# Antibody variants against a PIN domain-containing protein

The target is a PIN domain-containing protein from the Patescibacteria group.

Target sequence: MRIFVDSDVVVSSFLSQLGAAHFLLSITSIQIFISSLSKKGLETVIKRLGIGSDMLTTLIKNNLEVAILSESLSEIKESFKQYVLDENDAHILAGAKAAKANFLITYNVKDFKIEKIKQDLGILALTPGNFLQYLRSIE

Starting antibody Fv, numbered sequentially along each chain: VH: QVQLVQSGAEVKKPGSSVKVSCKASGYTITDDLIHWVRQAPGQGLEWIGVINPLYDKTAYNQKFKGRATITADKSTSTAYMELSSLRSEDTAVYYCARAGFFSGERYYTLDVWGQGTLVTVSS VL: QIQLTQSPSSLSASVGDRVTITCSASSSVLYIYWYQQKPGKAPKAWIYKTSNLESGVPSRFSGSGSGTDYTLTISSLQPEDFATYYCQQVRSDIYTFGGGTKVEIK

Predicted structure:
């Protein structure tokens, strides 16, 4: 099972060790992806919040895989803007597709054209909590 | 129909303990986090702590660490907050409140509050 | 621990006035959450993730800000808006609230 996590999920896991994002990112039986572009954005955000850079480096090393995005931002926007309300979020879908993800995990589900994403790409968009509920339902 | 219903008002002497209950209904208590917040008369909100009943994990405001204990009983869908070594400045309304564990965009919001429990600490 | 400072602590305003409440954090936060509380009642969730209105919150309310400086604005104050408003943040599972801003009739 392959999941792609939005950067808000990663940041949320650093803000709370009691929340769904933290527990989701601790699962070792699934492949959890971020993109190379998301990684760069995360490095900026955690520096701004005063979160130690070692926390992100350790999480990536131990729990995540990085899907490489080689396209330019303008190419990504052109290819994926139809799936998002804000074209600046298009890279999230590009990352999910590059990771061959079955699921896109985000707290901002309403920012995505979830039915079009499911129909065109076969990807299900869920919150961290709803994904954990899904995992419990299939055990 | 999600509700948090708290136990009734209590009058306590200094040095004693109080245990306030918070019964969750309309949802499964392990689906979300339960927070405790107090408000002294005429004052602002003060966060006490939180429990994740699914994993039995807690976090506390440092001010209350060592005096506050938050627990949950899954079988009765009830959370508890016990405060020991009570002082007059602990006189307040004590609220329980739900934060989404499975909630999407409302992450970290205290979206459902109990009615509050007045705890009066007096000689 | 991050401290939230609300300003003003209280204000008097007339129906129809534009009201702005500020919440300043001691260090950068990701989001601010706002609550409305009327006397004798529990607080109500009002604005989540800085700018998103809770269900049933009138569109005259808005939230904005980033970094350390956040605002709640009421574009045209109504009689039902007279209340105390609290901001809130979370870092490392520790919640902190602002001191509150009481909005009164004048």
């Amino acid at each position: 099972m392959r999941i792609f996590v939005d950067s808000d999920v990663v940041v949320s896991s650093f803000l709370s060790q009691l929340g769904a994002a933290h527990f989701l990112l601790s699962i070792t039986s699934i492949q959890i992806f971020i993109s190379s572009l998301s990684k760069k954005g995360l490095e900026t955000v955690i520096k701004r919040l005063g979160i130690g850079s070692d926390m992100l480096t350790t999480l990536i090393k131990n729990n995540l895989e990085v899907a490489i995005l080689s396209e330019s931002l303008s190419e990504i926007k052109e290819s994926f803007k139809q799936y998002v309300l804000d074209e600046n979020d298009a890279h999230i879908l590009a990352g999910a597709k590059a990771a061959k993800a079955n699921f896109l995990i985000t707290y901002n589900v309403k920012d995505f054209k979830i039915e079009k994403i499911k129909q065109d790409l076969g990807i299900l968009a869920l919150t961290p909590g709803n994904f954990l509920q899904y995992l419990r339902s299939i055990e | 129909q999600v509700q948090l219903v708290q136990s009734g008002a209590e009058v306590k002497k200094p040095g004693s303990s109080v245990k306030v209950s918070c019964k969750a209904s309309g949802y499964t208590i392990t689906d979300d986090l339960i927070h405790w917040v107090r408000q002294a008369p005429g004052q602002g909100l003060e966060w006490i702590g939180v429990i994740n009943p699914l994993y039995d994990k807690t976090a506390y405001n440092q001010k209350f660490k060592g005096r506050a204990t938050i627990t949950a009983d899954k079988s009765t869908s009830t959370a508890y907050m016990e405060l020991s070594s009570l002082r007059s400045e602990d006189t307040a309304v004590y609220y329980c409140a739900r934060a989404g564990f499975f909630s999407g965009e409302r992450y970290y919001t205290l979206d459902v509050w109990g009615q509050g429990t007045l705890v009066t600490v007096s000689s | 621990q991050i401290q939230l400072t609300q300003s003003p602590s209280s204000l008097s305003a007339s129906v129809g006035d534009r009201v702005t409440i500020t919440c300043s954090a001691s260090s950068s936060v990701l989001y601010i959450y706002w609550y409305q509380q009327k006397p004798g009642k529990a607080p109500k969730a009002w604005i989540y993730k800085t700018s998103n209105l809770e269900s049933g919150v009138p569109s005259r309310f808005s939230g904005s800000g980033s970094g350390t400086d956040y605002t709640l604005t009421i574009s045209s104050l109504q009689p039902e808006d007279f209340a105390t408003y609290y901001c809130q943040q979370v870092r490392s599972d520790i919640y902190t609230f602002g001191g509150g801003t009481k909005v009164e009739i004048k």

Every structure and every gain, loss or tie described here is computed rather than measured.

## Heavy-chain G104L

Problem: Would G104L, in CDR-H3, bind more weakly or more strongly than its parent, the starting design?

Solution: More weakly, by prediction. Gly104 only grazes target Tyr107 and Thr127, and the leucine variant cannot be placed reliably. There may be little room for a side chain here.

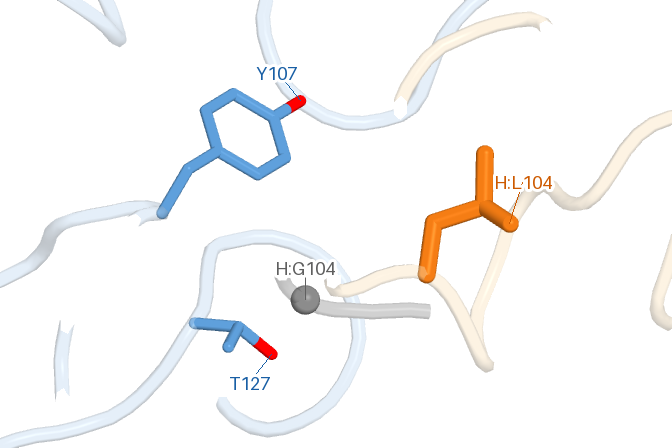
Heavy-chain G104L near target Tyr107 and Thr127, with the old residue gray, the new one orange and the target's residues blue. Here and below, any dashes link polar atoms that lie close in one sampled model; the text goes by what most predictions agree on, which may be fewer bonds.

## Heavy-chain N52W/Y108T

Problem: Does N52W/Y108T strengthen binding?

Solution: No, predicted binding weakens sharply. In the parent, Asn52 of CDR-H2 and Tyr108 of CDR-H3 hydrogen-bond to the target backbone at Leu18 and Ser12, respectively. The variant yields no dependable structure, and the loss cannot be assigned to either edit.

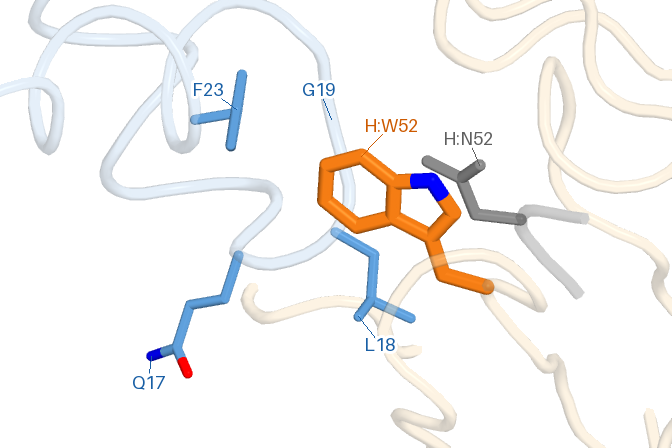
Heavy-chain N52W with target Gln17, Leu18, Gly19 and Phe23.

## Heavy-chain G104Y

Problem: Is the G104Y variant a weaker or stronger partner for the target?

Solution: Weaker, the modelling suggests. As with leucine, its placement is uncertain. Both results suggest that glycine's small size or backbone freedom suits the spot beside target Tyr107 and Thr127.

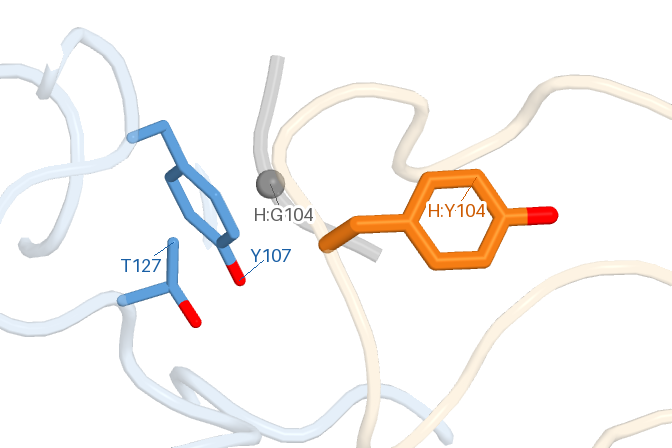
Heavy-chain G104Y with target Tyr107 and Thr127.

## Heavy-chain F102Y/Y107W

Problem: How does F102Y/Y107W, in CDR-H3, stack up against the parent?

Solution: Roughly level in predicted binding, so the parent stays. Tyr102 keeps phenylalanine's contacts with target Gly129 and Gln133 but loses Leu132 and Arg136. Trp107 still meets target Tyr107 and trades Gly19 for Asp8 and Ser12. The effects may cancel, or both may be small.

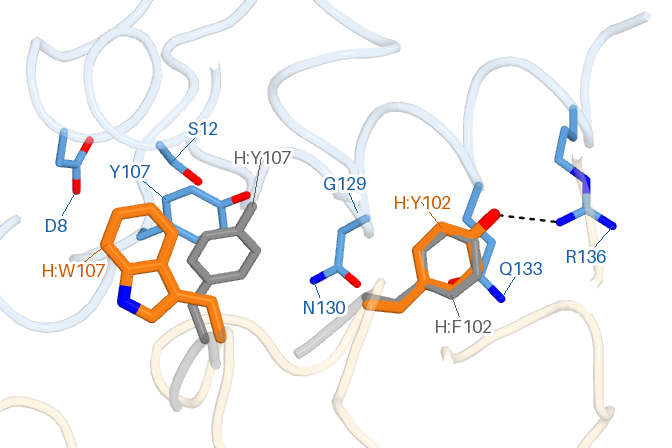
Heavy-chain F102Y/Y107W with target Asp8, Ser12, Tyr107, Gly129, Gln133 and Arg136.

## Heavy-chain K57W

Problem: Would K57W, in CDR-H2, loosen or tighten binding?

Solution: It is predicted to loosen it greatly. Lys57 lies against target Leu18, while the tryptophan variant has no trustworthy placement. A rigid, bulky ring may not fit where a flexible chain does.

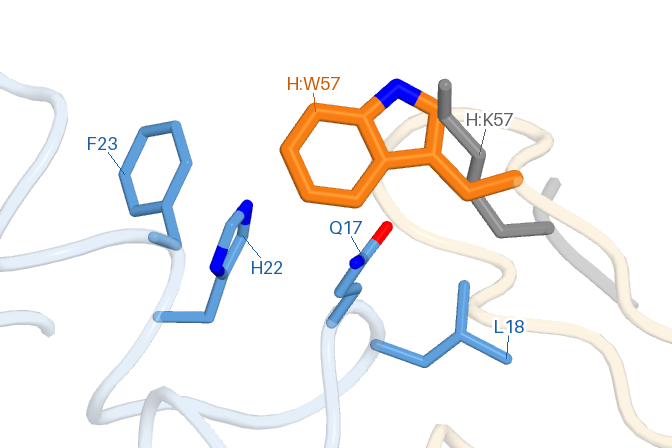
Heavy-chain K57W with target Gln17, Leu18, His22 and Phe23.

## Heavy-chain Y108F

Problem: Does Y108F bring stronger binding than the parent's?

Solution: Yes, the predicted gain is large, and this variant becomes the parent. Tyr108 hydrogen-bonds to the backbone of target Ser12 and rests on Ser16, whereas Phe108 nestles against Ser12, Leu15 and Ser16. Dropping the hydroxyl plausibly lets the ring seat better. Heavy-chain Tyr107 also gains a hydrogen bond to target Ser12, and heavy-chain Asn52 gains packing against target Leu18.

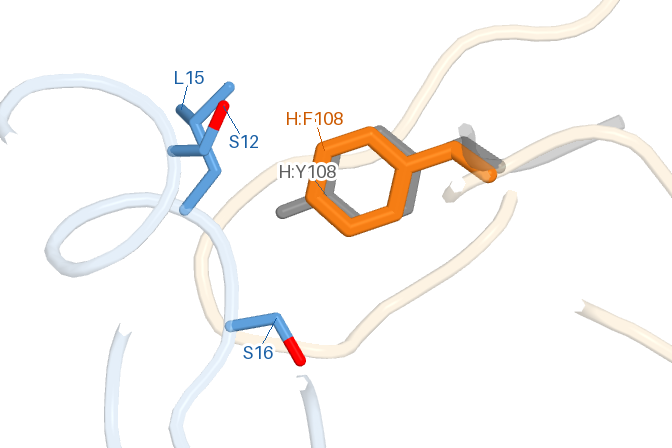
Heavy-chain Y108F with target Ser12, Leu15 and Ser16.

## Heavy-chain Y107L/T109G

Problem: Is Y107L/T109G, in CDR-H3, a weaker or stronger partner?

Solution: Stronger, as modelled, and both edits carry forward. Leu107 keeps the packing against target Ser12 and Tyr107 but gives up the hydrogen bond to Ser12. Position 109 has no lasting target contact before or after, and light-chain Leu30 loses touch with target Leu49. The contacts do not explain the gain, and neither edit can take sole credit.

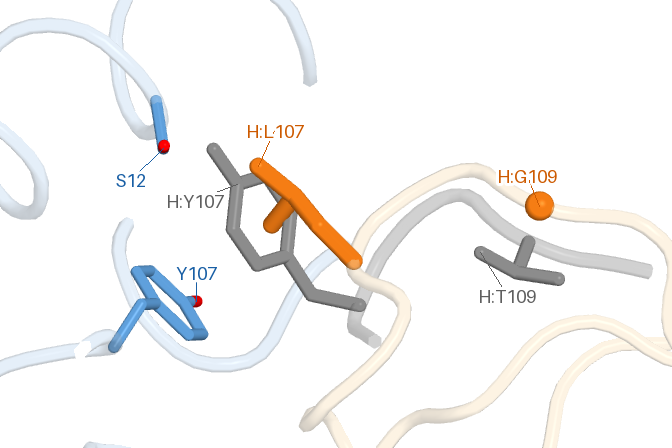
Heavy-chain Y107L/T109G with target Ser12 and Tyr107.

## Light-chain D93W

Problem: How does D93W, in CDR-L3, compare with the parent?

Solution: Far behind in computed binding. Asp93 hydrogen-bonds to target Ser16 and the backbone of Gln17 and Leu18. Tryptophan still covers this loop and keeps the main-chain bond to target Leu15, but loses those other bonds. Light-chain Ser92 also loses its bond to Leu15. The loop seems to prefer a compact hydrogen-bond acceptor.

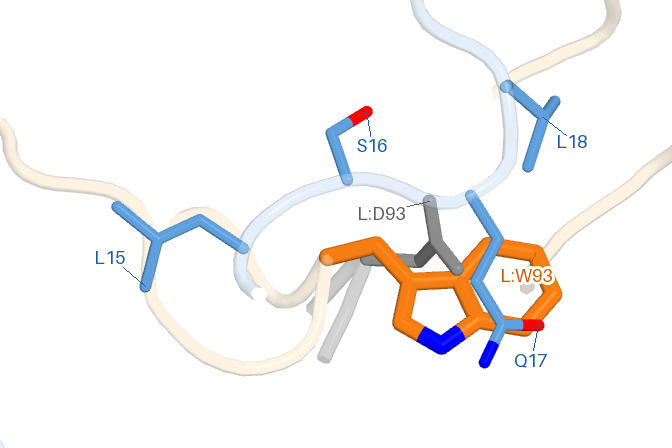
Light-chain D93W with target Leu15, Ser16, Gln17 and Leu18.

## Heavy-chain A59I

Problem: Would A59I, in CDR-H2, bind more weakly or more strongly?

Solution: Weaker binding is expected. Isoleucine presses on target Leu18, which alanine only brushes, and heavy-chain Phe101 and Glu105 gain contacts, while heavy-chain Lys57 leaves target Phe23. Crowding is possible, but the contacts give no clear explanation.

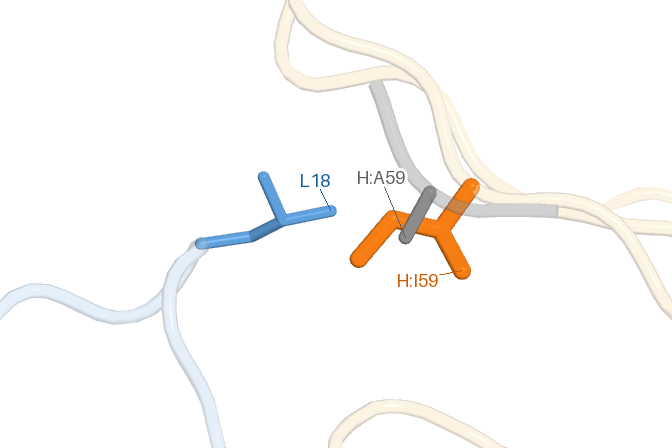
Heavy-chain A59I with target Leu18.

## Heavy-chain N52L/light-chain D93I

Problem: Does N52L/D93I improve binding?

Solution: No, modelled binding weakens. Both new side chains touch target Leu18, and Leu52 reaches target Phe23, but the side-chain hydrogen bonds to the Ser16–Leu18 loop disappear. Nonpolar contact seems a poor substitute, though each edit's share is unknown.

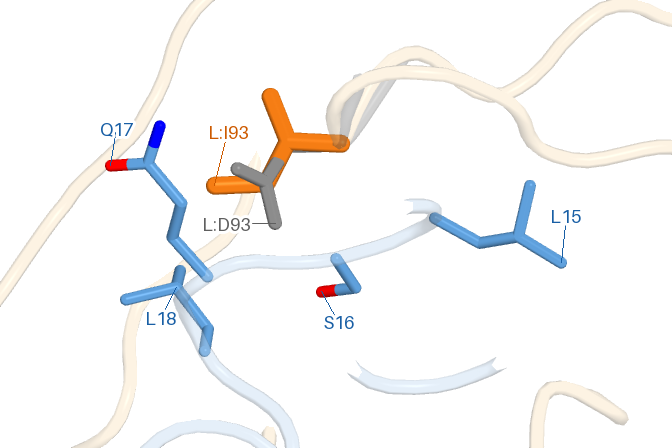
Light-chain D93I with target Leu15, Ser16, Gln17 and Leu18.

## Light-chain L30Y

Problem: Does L30Y, in CDR-L1, make a weaker or stronger partner?

Solution: A stronger one by prediction, and it becomes the parent. Leu30 touches target Val11 and Leu15. Tyrosine keeps these, extends to Val45 and Leu49, and both touches and hydrogen-bonds to Asp8. A ring with a polar tip appears to suit this hydrophobic patch with an acidic edge.

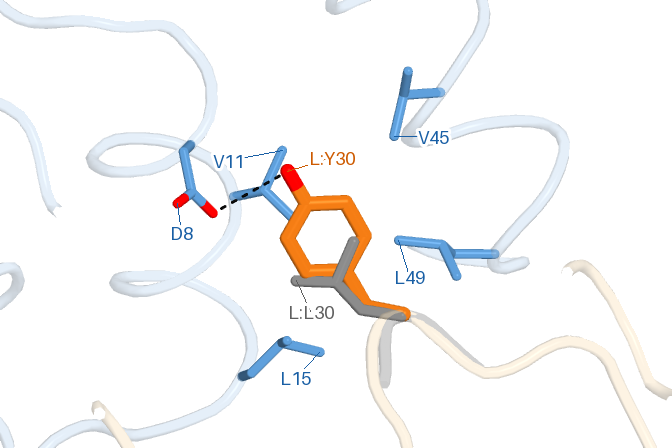
Light-chain L30Y with target Asp8, Val11, Leu15, Val45 and Leu49.

## Light-chain Y30N

Problem: Where does Y30N stand against the parent?

Solution: Behind it in predicted binding. Asparagine retains target Leu15 and Leu49 but loses Asp8, Val11 and Val45, probably because it is too short to span the patch. Light-chain Asp93 also loses its bond to the backbone of target Leu18.

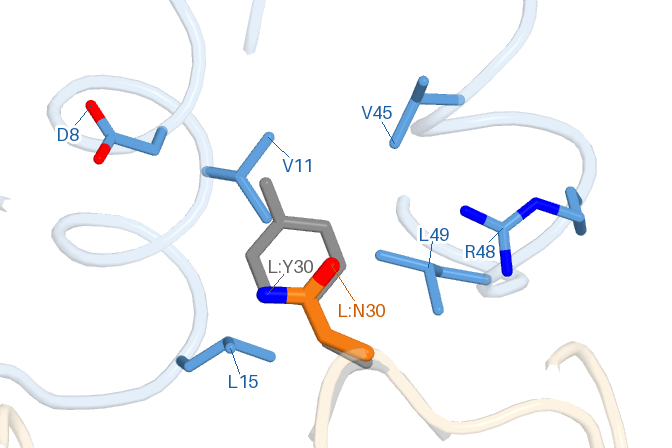
Light-chain Y30N with target Asp8, Val11, Leu15, Val45 and Leu49.

## Light-chain R91I

Problem: Would R91I, in CDR-L3, bind more weakly or more strongly?

Solution: Probably neither; the predictions are roughly equal, and the parent stays. Arg91 hydrogen-bonds to the backbone of target Leu49 and Gly50, while isoleucine merely skims Leu15 and Leu49. Light-chain Asn52 and Asp93 also lose their holds on target Lys110 and Leu18, respectively. The contacts leave the tie unexplained.

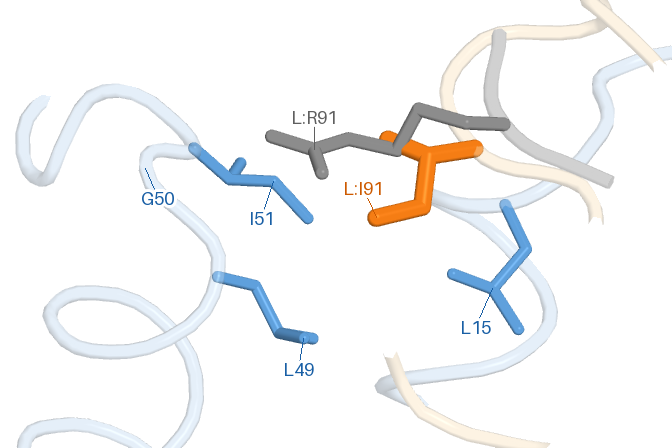
Light-chain R91I with target Leu15, Leu49, Gly50 and Ile51.

## Light-chain Y31K

Problem: Does Y31K, in CDR-L1, produce stronger binding?

Solution: No, computed binding about matches the parent's, and the edit is not kept. Tyr31 touches and hydrogen-bonds to target Asp8, whereas lysine forms no persistent contact despite its complementary charge. Tyr31's bond seems dispensable, perhaps because light-chain Tyr30 also engages Asp8.

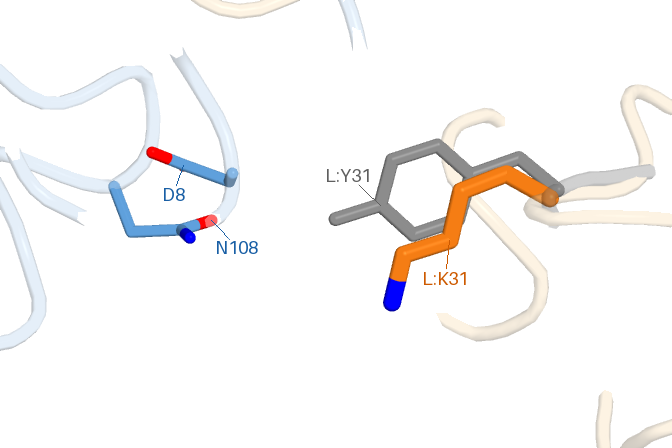
Light-chain Y31K with target Asp8 and Asn108.

## Light-chain Y30R

Problem: Is the Y30R variant a weaker or stronger partner?

Solution: Weaker, according to the prediction. Arginine forms a salt bridge with target Asp8 and keeps Val11, Leu15 and Leu49, but misses Val45. Heavy-chain Lys57 and Phe102 also lose target Phe23 and Leu132, respectively. Charge pairing apparently cannot replace the fit of tyrosine's ring.

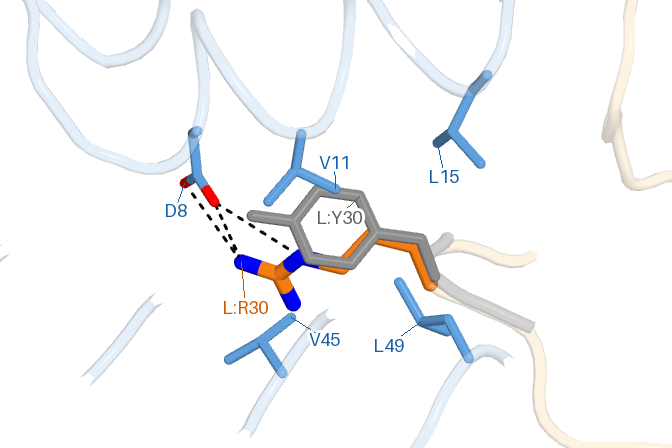
Light-chain Y30R with target Asp8, Val11, Leu15, Val45 and Leu49.

## Light-chain S28V

Problem: How does S28V, in CDR-L1, measure up to the parent?

Solution: About level, as modelled, so serine stays. Both side chains rest against target Arg48 and Leu49, suggesting that extra hydrophobic bulk adds little here.

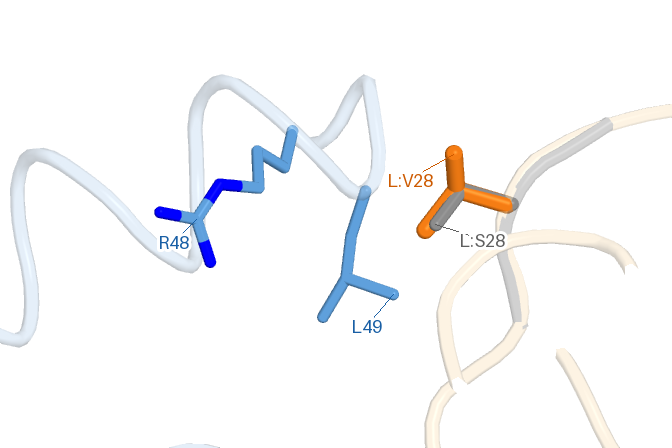
Light-chain S28V with target Arg48 and Leu49.

## Heavy-chain N52W

Problem: Would N52W alone weaken or strengthen binding?

Solution: It is expected to weaken it. Tryptophan contacts target Leu18 and Gly19 but lacks asparagine's bond to the Leu18 backbone. Heavy-chain Glu105 gains target Lys110, but heavy-chain Val50 loses target Leu18, and heavy-chain Lys57 and Phe101 lose target Phe23. The large ring may displace its neighbours.

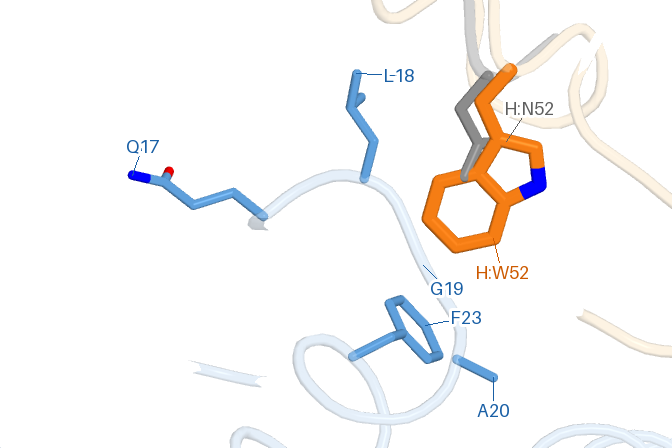
Heavy-chain N52W with target Gln17, Leu18, Gly19, Ala20 and Phe23.

## Heavy-chain Y107L/Y108F/T109G with light-chain L30Y

The best design of the series carries these edits and is predicted to bind far better than the start.

Its sequence: VH: QVQLVQSGAEVKKPGSSVKVSCKASGYTITDDLIHWVRQAPGQGLEWIGVINPLYDKTAYNQKFKGRATITADKSTSTAYMELSSLRSEDTAVYYCARAGFFSGERLFGLDVWGQGTLVTVSS VL: QIQLTQSPSSLSASVGDRVTITCSASSSVYYIYWYQQKPGKAPKAWIYKTSNLESGVPSRFSGSGSGTDYTLTISSLQPEDFATYYCQQVRSDIYTFGGGTKVEIK

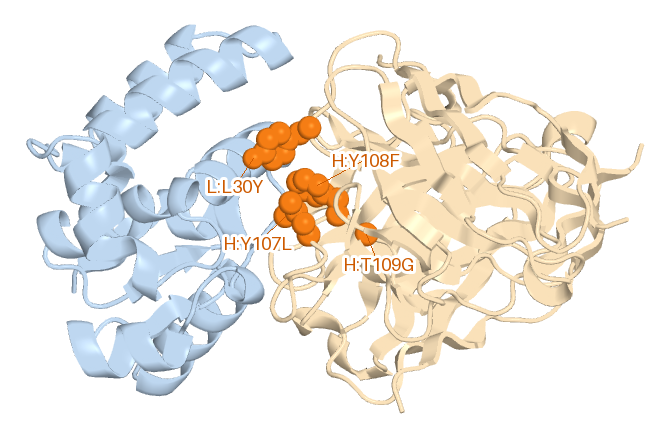
The whole complex, with the target pale blue, the binder pale orange and side chains that differ from the start as orange spheres.

The predictions favor aromatic rings around target Leu15: phenylalanine at heavy-chain 108, and tyrosine at light-chain 30, reaching target Asp8 and Val45. At the target's Ser16–Leu18 loop, they favor compact hydrogen-bonding side chains, namely light-chain Asp93 and heavy-chain Asn52. Heavy-chain Leu107 and Gly109 are favored as a pair. Heavy-chain Phe101 and Phe102 cover the surface around target Phe23 and Leu132, though no variant isolates their contribution.

Light-chain positions 28, 31 and 91 tolerate the edits tried. The predictions argue against added bulk at heavy-chain 52, 57, 59 and 104, against asparagine or arginine at light-chain 30, and against trading the loop's hydrogen bonds for hydrophobic contact.